# Substitutions in a minibinder against a DUF736 family protein

The target was a DUF736 family protein from Rhizobiaceae.

Target sequence: MAANATELTNYVRFAGDGKSLSGNIASIAYDLDISGEEYESANAKAPVYRLFAKSPRGKRVEIGGIWKKQNQSGGDYFTLSVNTGYGRLNANLSANAQHLSRGRYPGQDDEDLMAIIPWD

Starting binder: SPPPPTERDYRFFAHYMDMVVDEHGPAEIDKGARIFARTFGEKYTGEQVLLLLREWLRRRAAQ

Co-folded model of the target and the binder:
Amino acid sequence: MAANATELTNYVRFAGDGKSLSGNIASIAYDLDISGEEYESANAKAPVYRLFAKSPRGKRVEIGGIWKKQNQSGGDYFTLSVNTGYGRLNANLSANAQHLSRGRYPGQDDEDLMAIIPWD
Amino acid sequence: SPPPPTERDYRFFAHYMDMVVDEHGPAEIDKGARIFARTFGEKYTGEQVLLLLREWLRRRAAQ
């Protein structure tokens, strides 16, 4: 992560080995740093990452996941669904956020950085 | 005065809109564009998003 924490919101950054991630979800009601772990399952409908945040007292709580889906052209894309405590956030992840600097999605030249774009 | 959107802005917008169509269907294009405008309102004006949408629709129709 190249930018400071106050300028990075609503993003996911995958670790270089793809086995973990860090990020943030934020709105007017919440601002939560998140982490994730790669999840291996025989269930094809299971998420590819499990997502966690810390409770107000610092307890690690599983809040949701990231799923890999297939577009109609056969390529892959990712969705995110988490319980924020203020409702469920469902979102698309976008890899093309690297050109954005400042604000919600920083313009970093980091292919492991993805924007979280809430649906609703 | 905001500049016209760049090709980089277009690629960002288009990648998102392609996902909207794949995940939610073409009937949700207008909703997807509104969500994009709301989400990135500190970066793009509504006019810039409308320009991006028109260009995306134009390129999509040319396929």

All structures and binding effects here were computed, and none was measured in an experiment.

## D9T, V20A and E23V

The first variant changed three residues in binder helix 1. D9 had hydrogen-bonded to target H99, and V20 had rested against target W119. E23 had touched target K69, Y77 and T79, with a salt bridge to K69 and a hydrogen bond to Y77.

The predicted outcome was a less stable complex, so the starting design stayed. The variant could not be placed reliably. Losing the salt bridge or shrinking the side chain against the tryptophan could have hurt, but the effects were not separable.

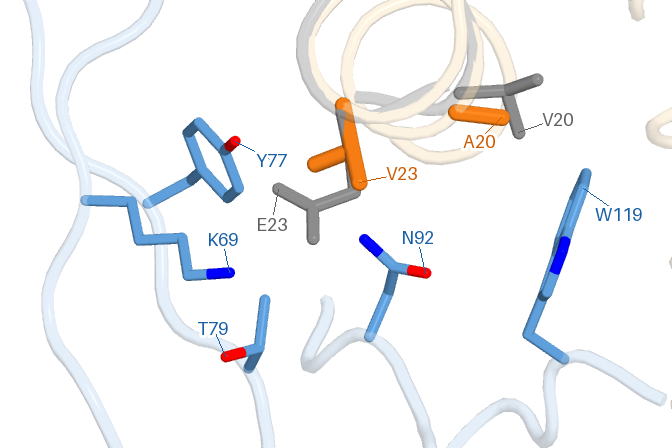
E23V and V20A are overlaid on the earlier pose, with old side chains gray, new ones orange, and target residues including K69, Y77 and W119 blue. The close-ups each come from a single predicted structure, whose polar contacts are dashed; only those that persist from model to model count as bonds in the text.

## D22P

Binder D22, in helix 1, had lain against target N71 and Y77. With proline there, binding was expected to weaken, and the substitution was dropped. No dependable pose emerged. Proline lacks the backbone NH that a helix uses for hydrogen bonding, so it may have distorted this stretch.

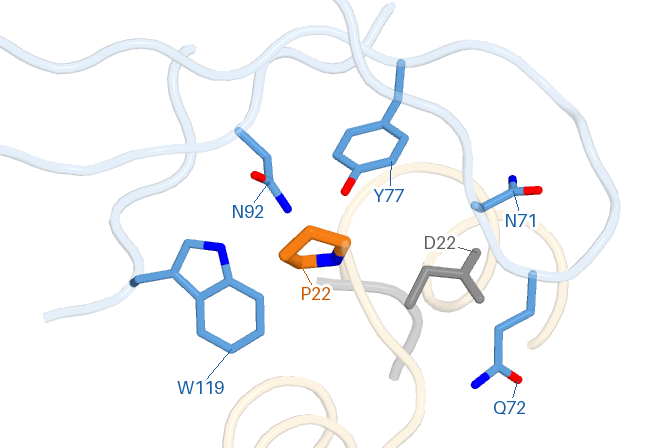
D22P is shown with target N71, Q72 and Y77.

## D9L, H15R and E28N

In binder helix 1, D9 had hydrogen-bonded to target H99, while H15 had no consistent partner. Loop residue E28 had leaned on target W119.

The combination was predicted to be binding-neutral and was not kept. L9 only grazed target H99 and L100, R15 brushed target A95, and N28 still met W119. Unless the substitutions offset one another, neither the D9 hydrogen bond nor the E28 charge seemed essential.

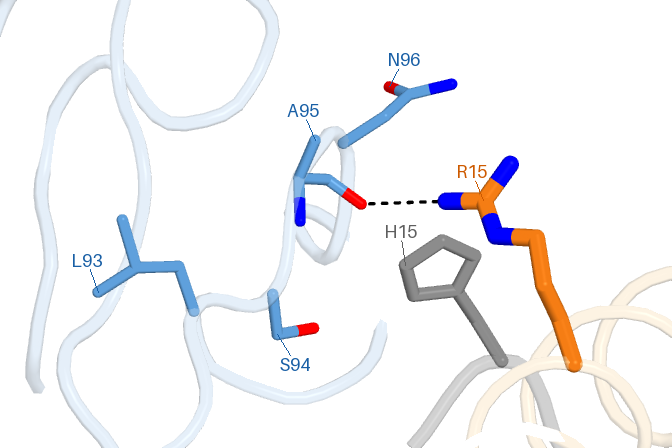
H15R is shown with target L93, S94, A95 and N96.

## H24R

Binder H24, in helix 1, had sat against target W119. The arginine variant and the best design so far were predicted to bind about equally, so histidine stayed. The pose was uncertain, leaving it unclear whether arginine took over the tryptophan contact.

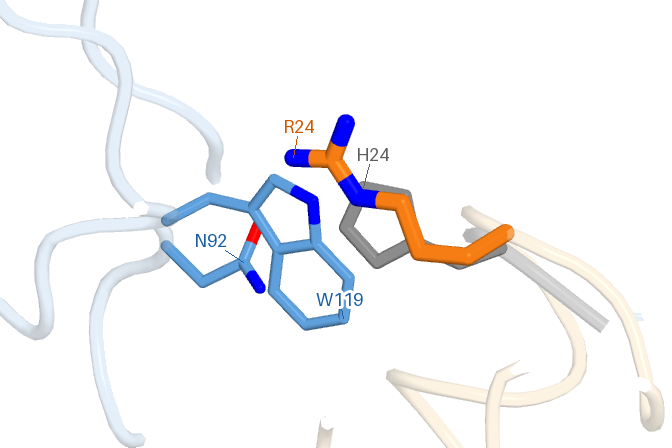
H24R is shown with target N92 and W119.

## M19F

Binder M19, in helix 1, had contacted target Y77 and N92. The computed consequence of phenylalanine was roughly preserved binding, and it was not adopted. Its contacts could not be assigned, but an aromatic ring apparently offered no advantage here.

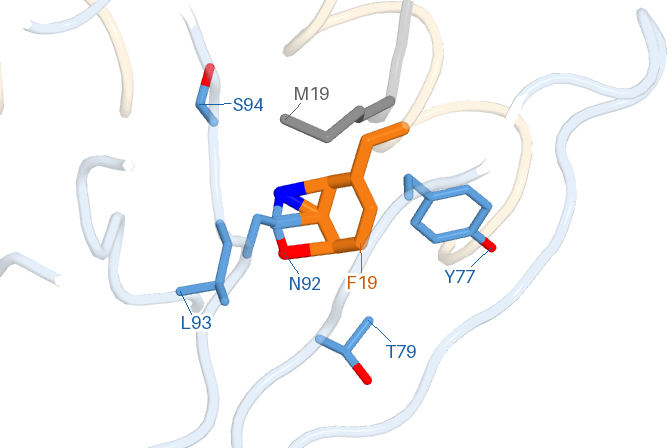
M19F is shown with target Y77, T79 and N92.

## Y16F, D22S and G32I

In binder helix 1, Y16 had touched target I117, and D22 had touched target N71 and Y77. G32, in helix 2, had only skimmed target W119.

The modelled outcome was a decline in binding, and the set was discarded. There was no reliable structure to inspect. Isoleucine might have crowded the space beside W119, though losing the tyrosine hydroxyl or the aspartate could also have mattered.

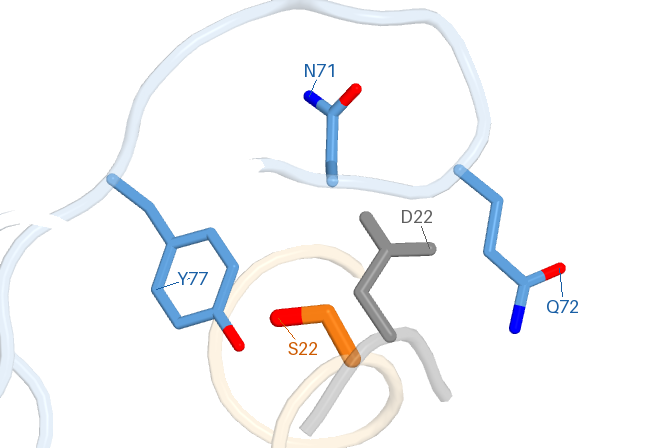
D22S is overlaid on the earlier pose beside target N71, Q72 and Y77.

## K31N, I35Y and R38I

All three sat in binder helix 2. K31 and I35 had rested on target W119, with K31 also forming a salt bridge to target D120. R38 had lightly touched target P118 and D120.

These substitutions were predicted to destabilize the complex and were left behind. The variant's placement was unresolved. Removing two positive charges near D120 was one plausible cost, and forcing a bulkier ring against W119 was another.

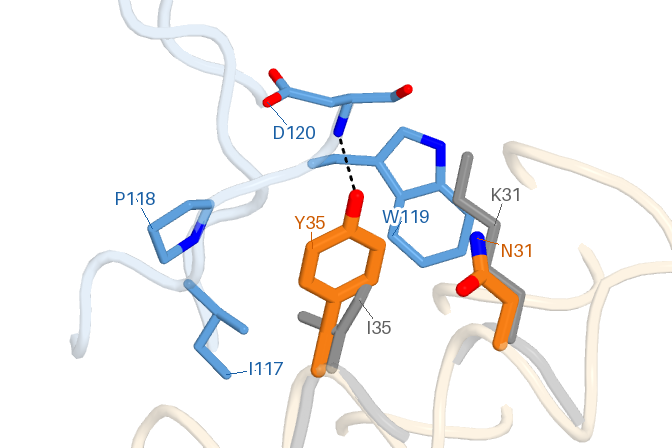
I35Y and K31N are shown with target I117, P118, W119 and D120.

## Y16V and T39D

Binder Y16 had contacted target I117, and T39, in helix 2, had made a backbone hydrogen bond with target R104. With both substitutions applied, the association was expected to weaken, so neither was kept. No trustworthy pose was found. Valine has less reach than tyrosine and aspartate is costly to bury, so either could have been responsible.

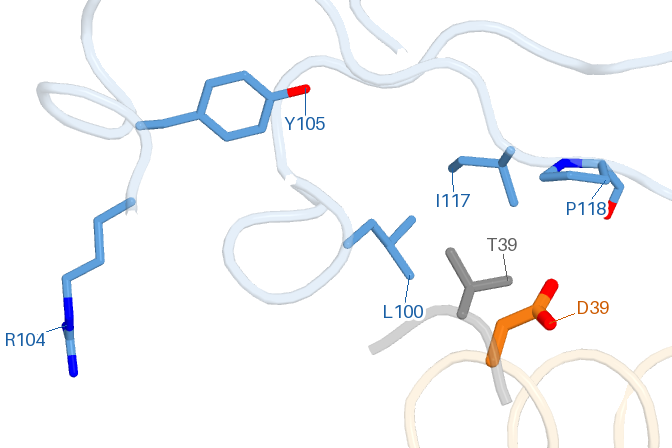
T39D is shown with target L100, R104 and I117.

## M19Q

This variant put glutamine in place of binder M19, which had lain against target Y77 and N92. M19Q was a predicted gain for binding and became the best design so far.

Q19 kept both contacts and added hydrogen bonds to target N92 and the backbone of L93. Binder F40 also picked up target A115. Glutamine is about as long as methionine but ends in an amide, which probably satisfied polar groups that neither methionine nor phenylalanine could pair with well.

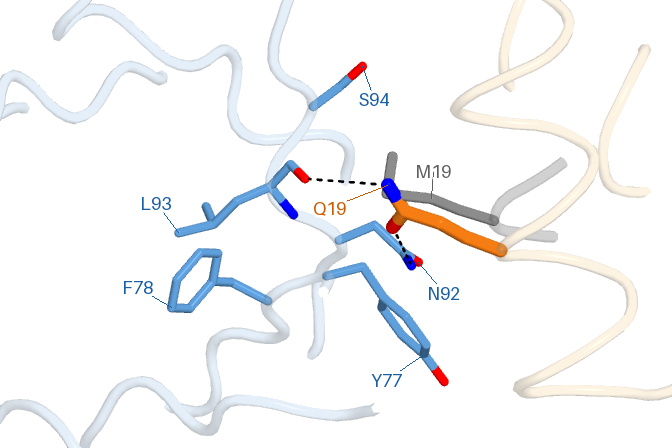
M19Q is shown with target Y77, N92 and L93.

## E23Q

Binder E23 had formed a salt bridge with target K69 and a hydrogen bond with target Y77. Against the best design so far, the glutamine variant was predicted to bind more weakly, so E23 stayed.

The new contacts were uncertain. Because glutamine keeps nearly the same shape without the charge, the result pointed to the salt bridge, consistent with the earlier loss in the variant containing E23V.

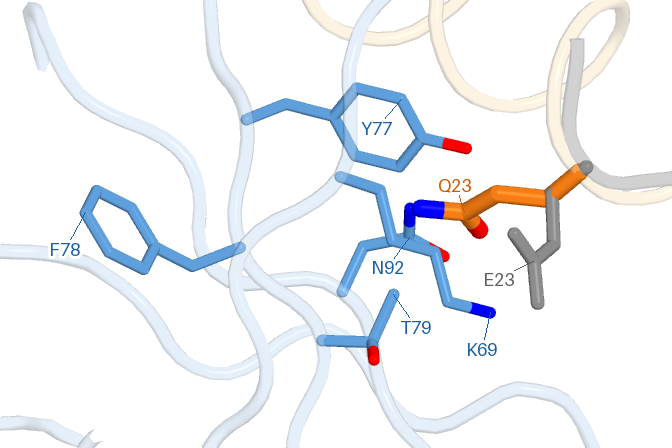
E23Q is overlaid on the earlier pose beside target K69, Y77 and T79.

## G41S and K43V

In the binder loop after helix 2, G41 had made no lasting target contact, while K43 had rested on target L100. The computed consequence of the pair was strengthened binding, and both were carried forward.

S41 still had no steady partner, and V43 only grazed target H99, so the contacts did not explain the gain. A shift in the loop's preferred shape was one possibility.

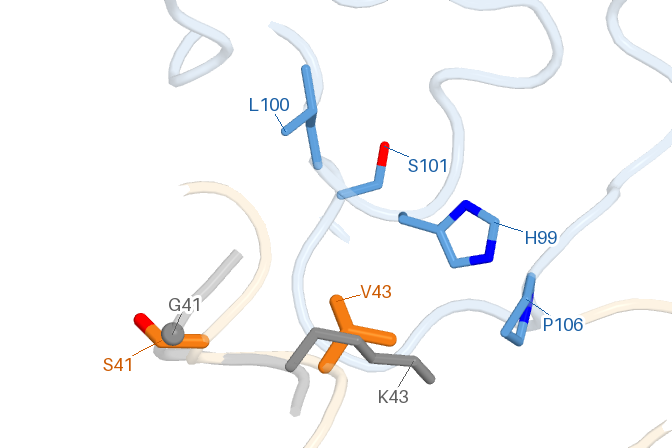
K43V and G41S are shown with target H99, L100, S101 and P106.

## R8E

This substitution reversed the charge of binder R8, a helix 1 residue with no regular target contact. The predicted outcome for binding was a decline, and the variant was set aside. E8 made only marginal contact with target H99, which gave no clear explanation.

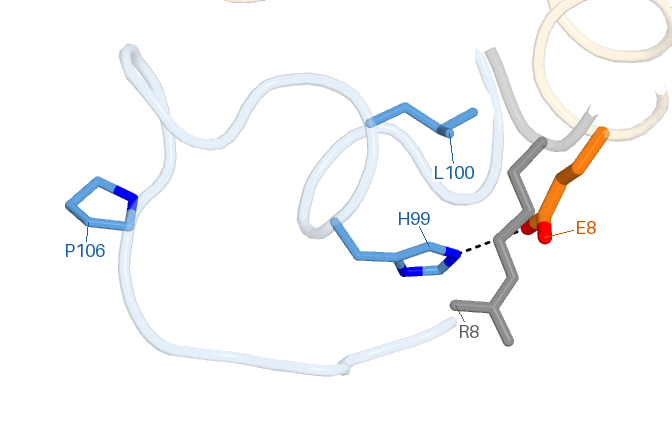
R8E is shown with target H99, L100 and P106.

## R8E, T39A and Y44L

Binder R8 had no steady partner, T39 by now lay against target I117, and loop residue Y44 hydrogen-bonded to target H99. Together, the substitutions were predicted to stabilize the complex, and all three joined the best design so far.

E8 brushed H99, A39 kept the I117 contact, and L44 settled against target L100. Nonpolar side chains may have suited that leucine and isoleucine surface better. Since R8E alone had hurt, T39A, Y44L or both were the likelier source, though neither was isolated.

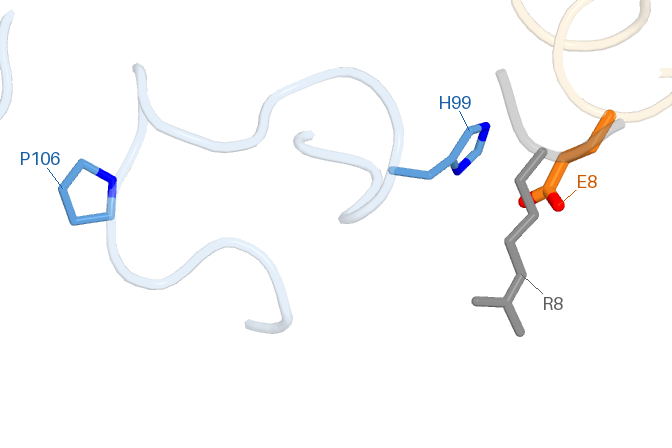
R8E is shown with target H99 and P106.

## H15F and W56Y

Binder H15 had skimmed target D76 and Y77, while W56, in helix 3, had no sustained target contact. With both replaced, binding was expected to persist about unchanged, and the pair was not adopted. F15 rested on target A95, and Y56 found no steady partner. The added contact apparently brought no net benefit.

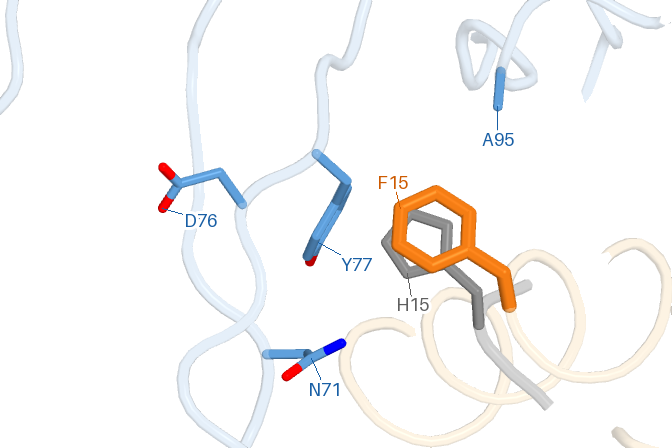
H15F is shown with target D76, Y77 and A95.

## E8R

This variant restored arginine at binder E8, which had lightly touched target H99. E8R was modelled as binding-neutral, so E8 remained.

R8 grazed target N96, Q98 and D109. Binder F40 and V43 gained contact with H99, while binder F12 lost target L100, and those shifts may have cancelled. Given the earlier R8E result, the preference here seemed to depend on the surrounding sequence.

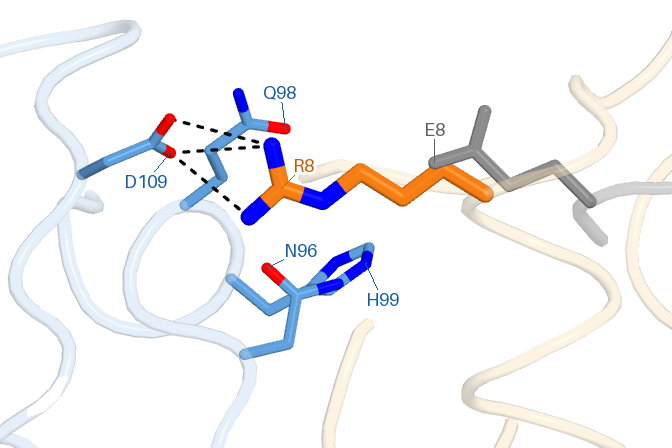
E8R is shown with target N96, Q98, H99 and D109.

## Y16N and V43N

At this stage binder Y16 lay against target N92, and binder V43 against target L100. Compared with the best design so far, the variant was predicted to bind far more weakly and was rejected.

It gave no reliable pose. Small polar amides probably could not replace the packing of the ring and the valine. Every variant that altered Y16 had fared worse, although each carried other substitutions too.

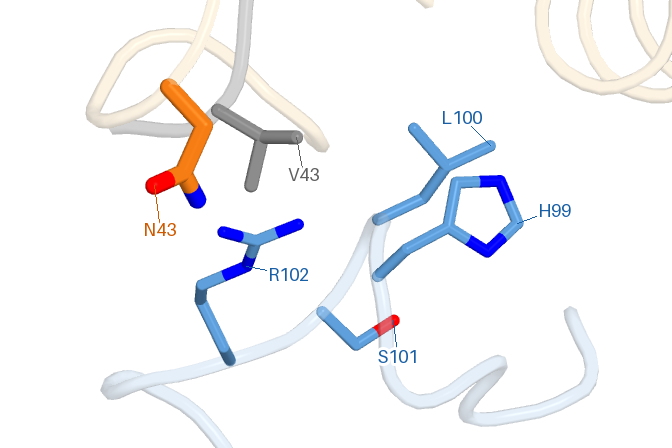
V43N is overlaid on the earlier pose beside target H99, L100, S101 and R102.

## W56Y

Binder W56, with no steady target contact from helix 3, was now changed alone. The predicted consequence was strengthened binding, and W56Y was kept.

Y56 had no regular target partner either, so contacts did not account for this. An effect on the binder's own helix packing was possible, and H15F may have masked it earlier.

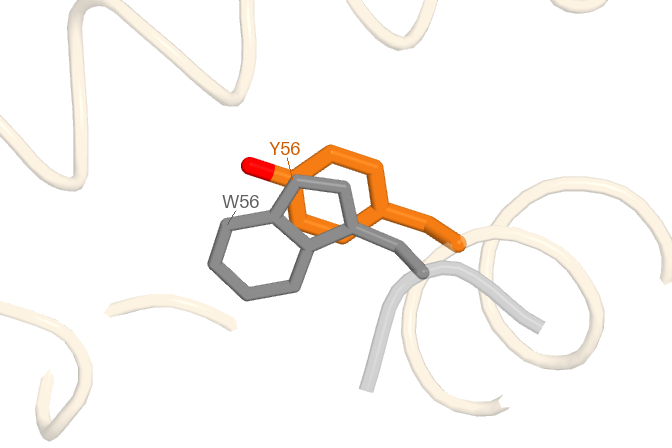
W56Y is shown with no target residue close enough to draw.

## The resulting design and what the target wants

The overall best design carried R8E, M19Q, T39A, G41S, K43V, Y44L and W56Y. It was predicted to bind far better than the start, with a confidently modelled interface.

Final binder: SPPPPTEEDYRFFAHYMDQVVDEHGPAEIDKGARIFARAFSEVLTGEQVLLLLREYLRRRAAQ

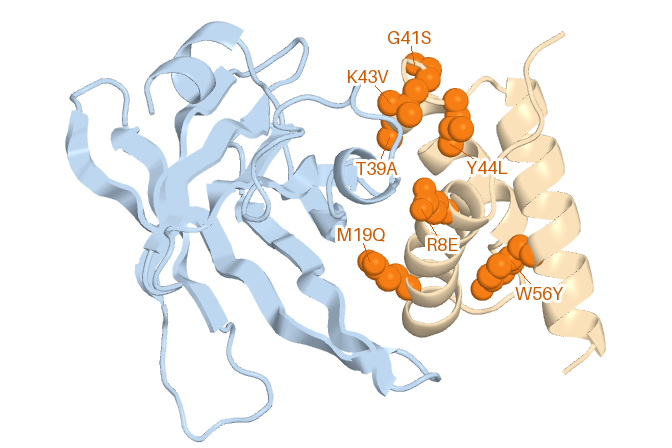
The final complex is shown with the target pale blue, the binder pale orange, and side chains that differ from the start as orange spheres.

The predictions favored polar partners around target K69, Y77 and N92. The clearest evidence was for an amide at binder position 19, which hydrogen-bonded to N92, and a negative charge at 23, which paired with K69. Binder D22 added a hydrogen bond to Y77.

Elsewhere, the favored design relied largely on packing. Binder V20, H24, E28, K31 and I35 surrounded target W119, with R38 forming a salt bridge to target D120 nearby. Binder Y16, A39 and F40 covered target I117, F12 met target A95 and L100, and V43 met target A97. Tyrosine at 16 and nonpolar residues at 39, 43 and 44 were supported only by combined substitutions, while tyrosine at 56 helped on its own. Positions 15, 24 and 28 appeared tolerant.

The predictions argued against proline at binder position 22 and against neutralizing E23. More tentatively, they disfavored shrinking Y16, crowding target W119, removing the positive charges near target D120, and placing aspartate at binder position 39 or asparagine at 43.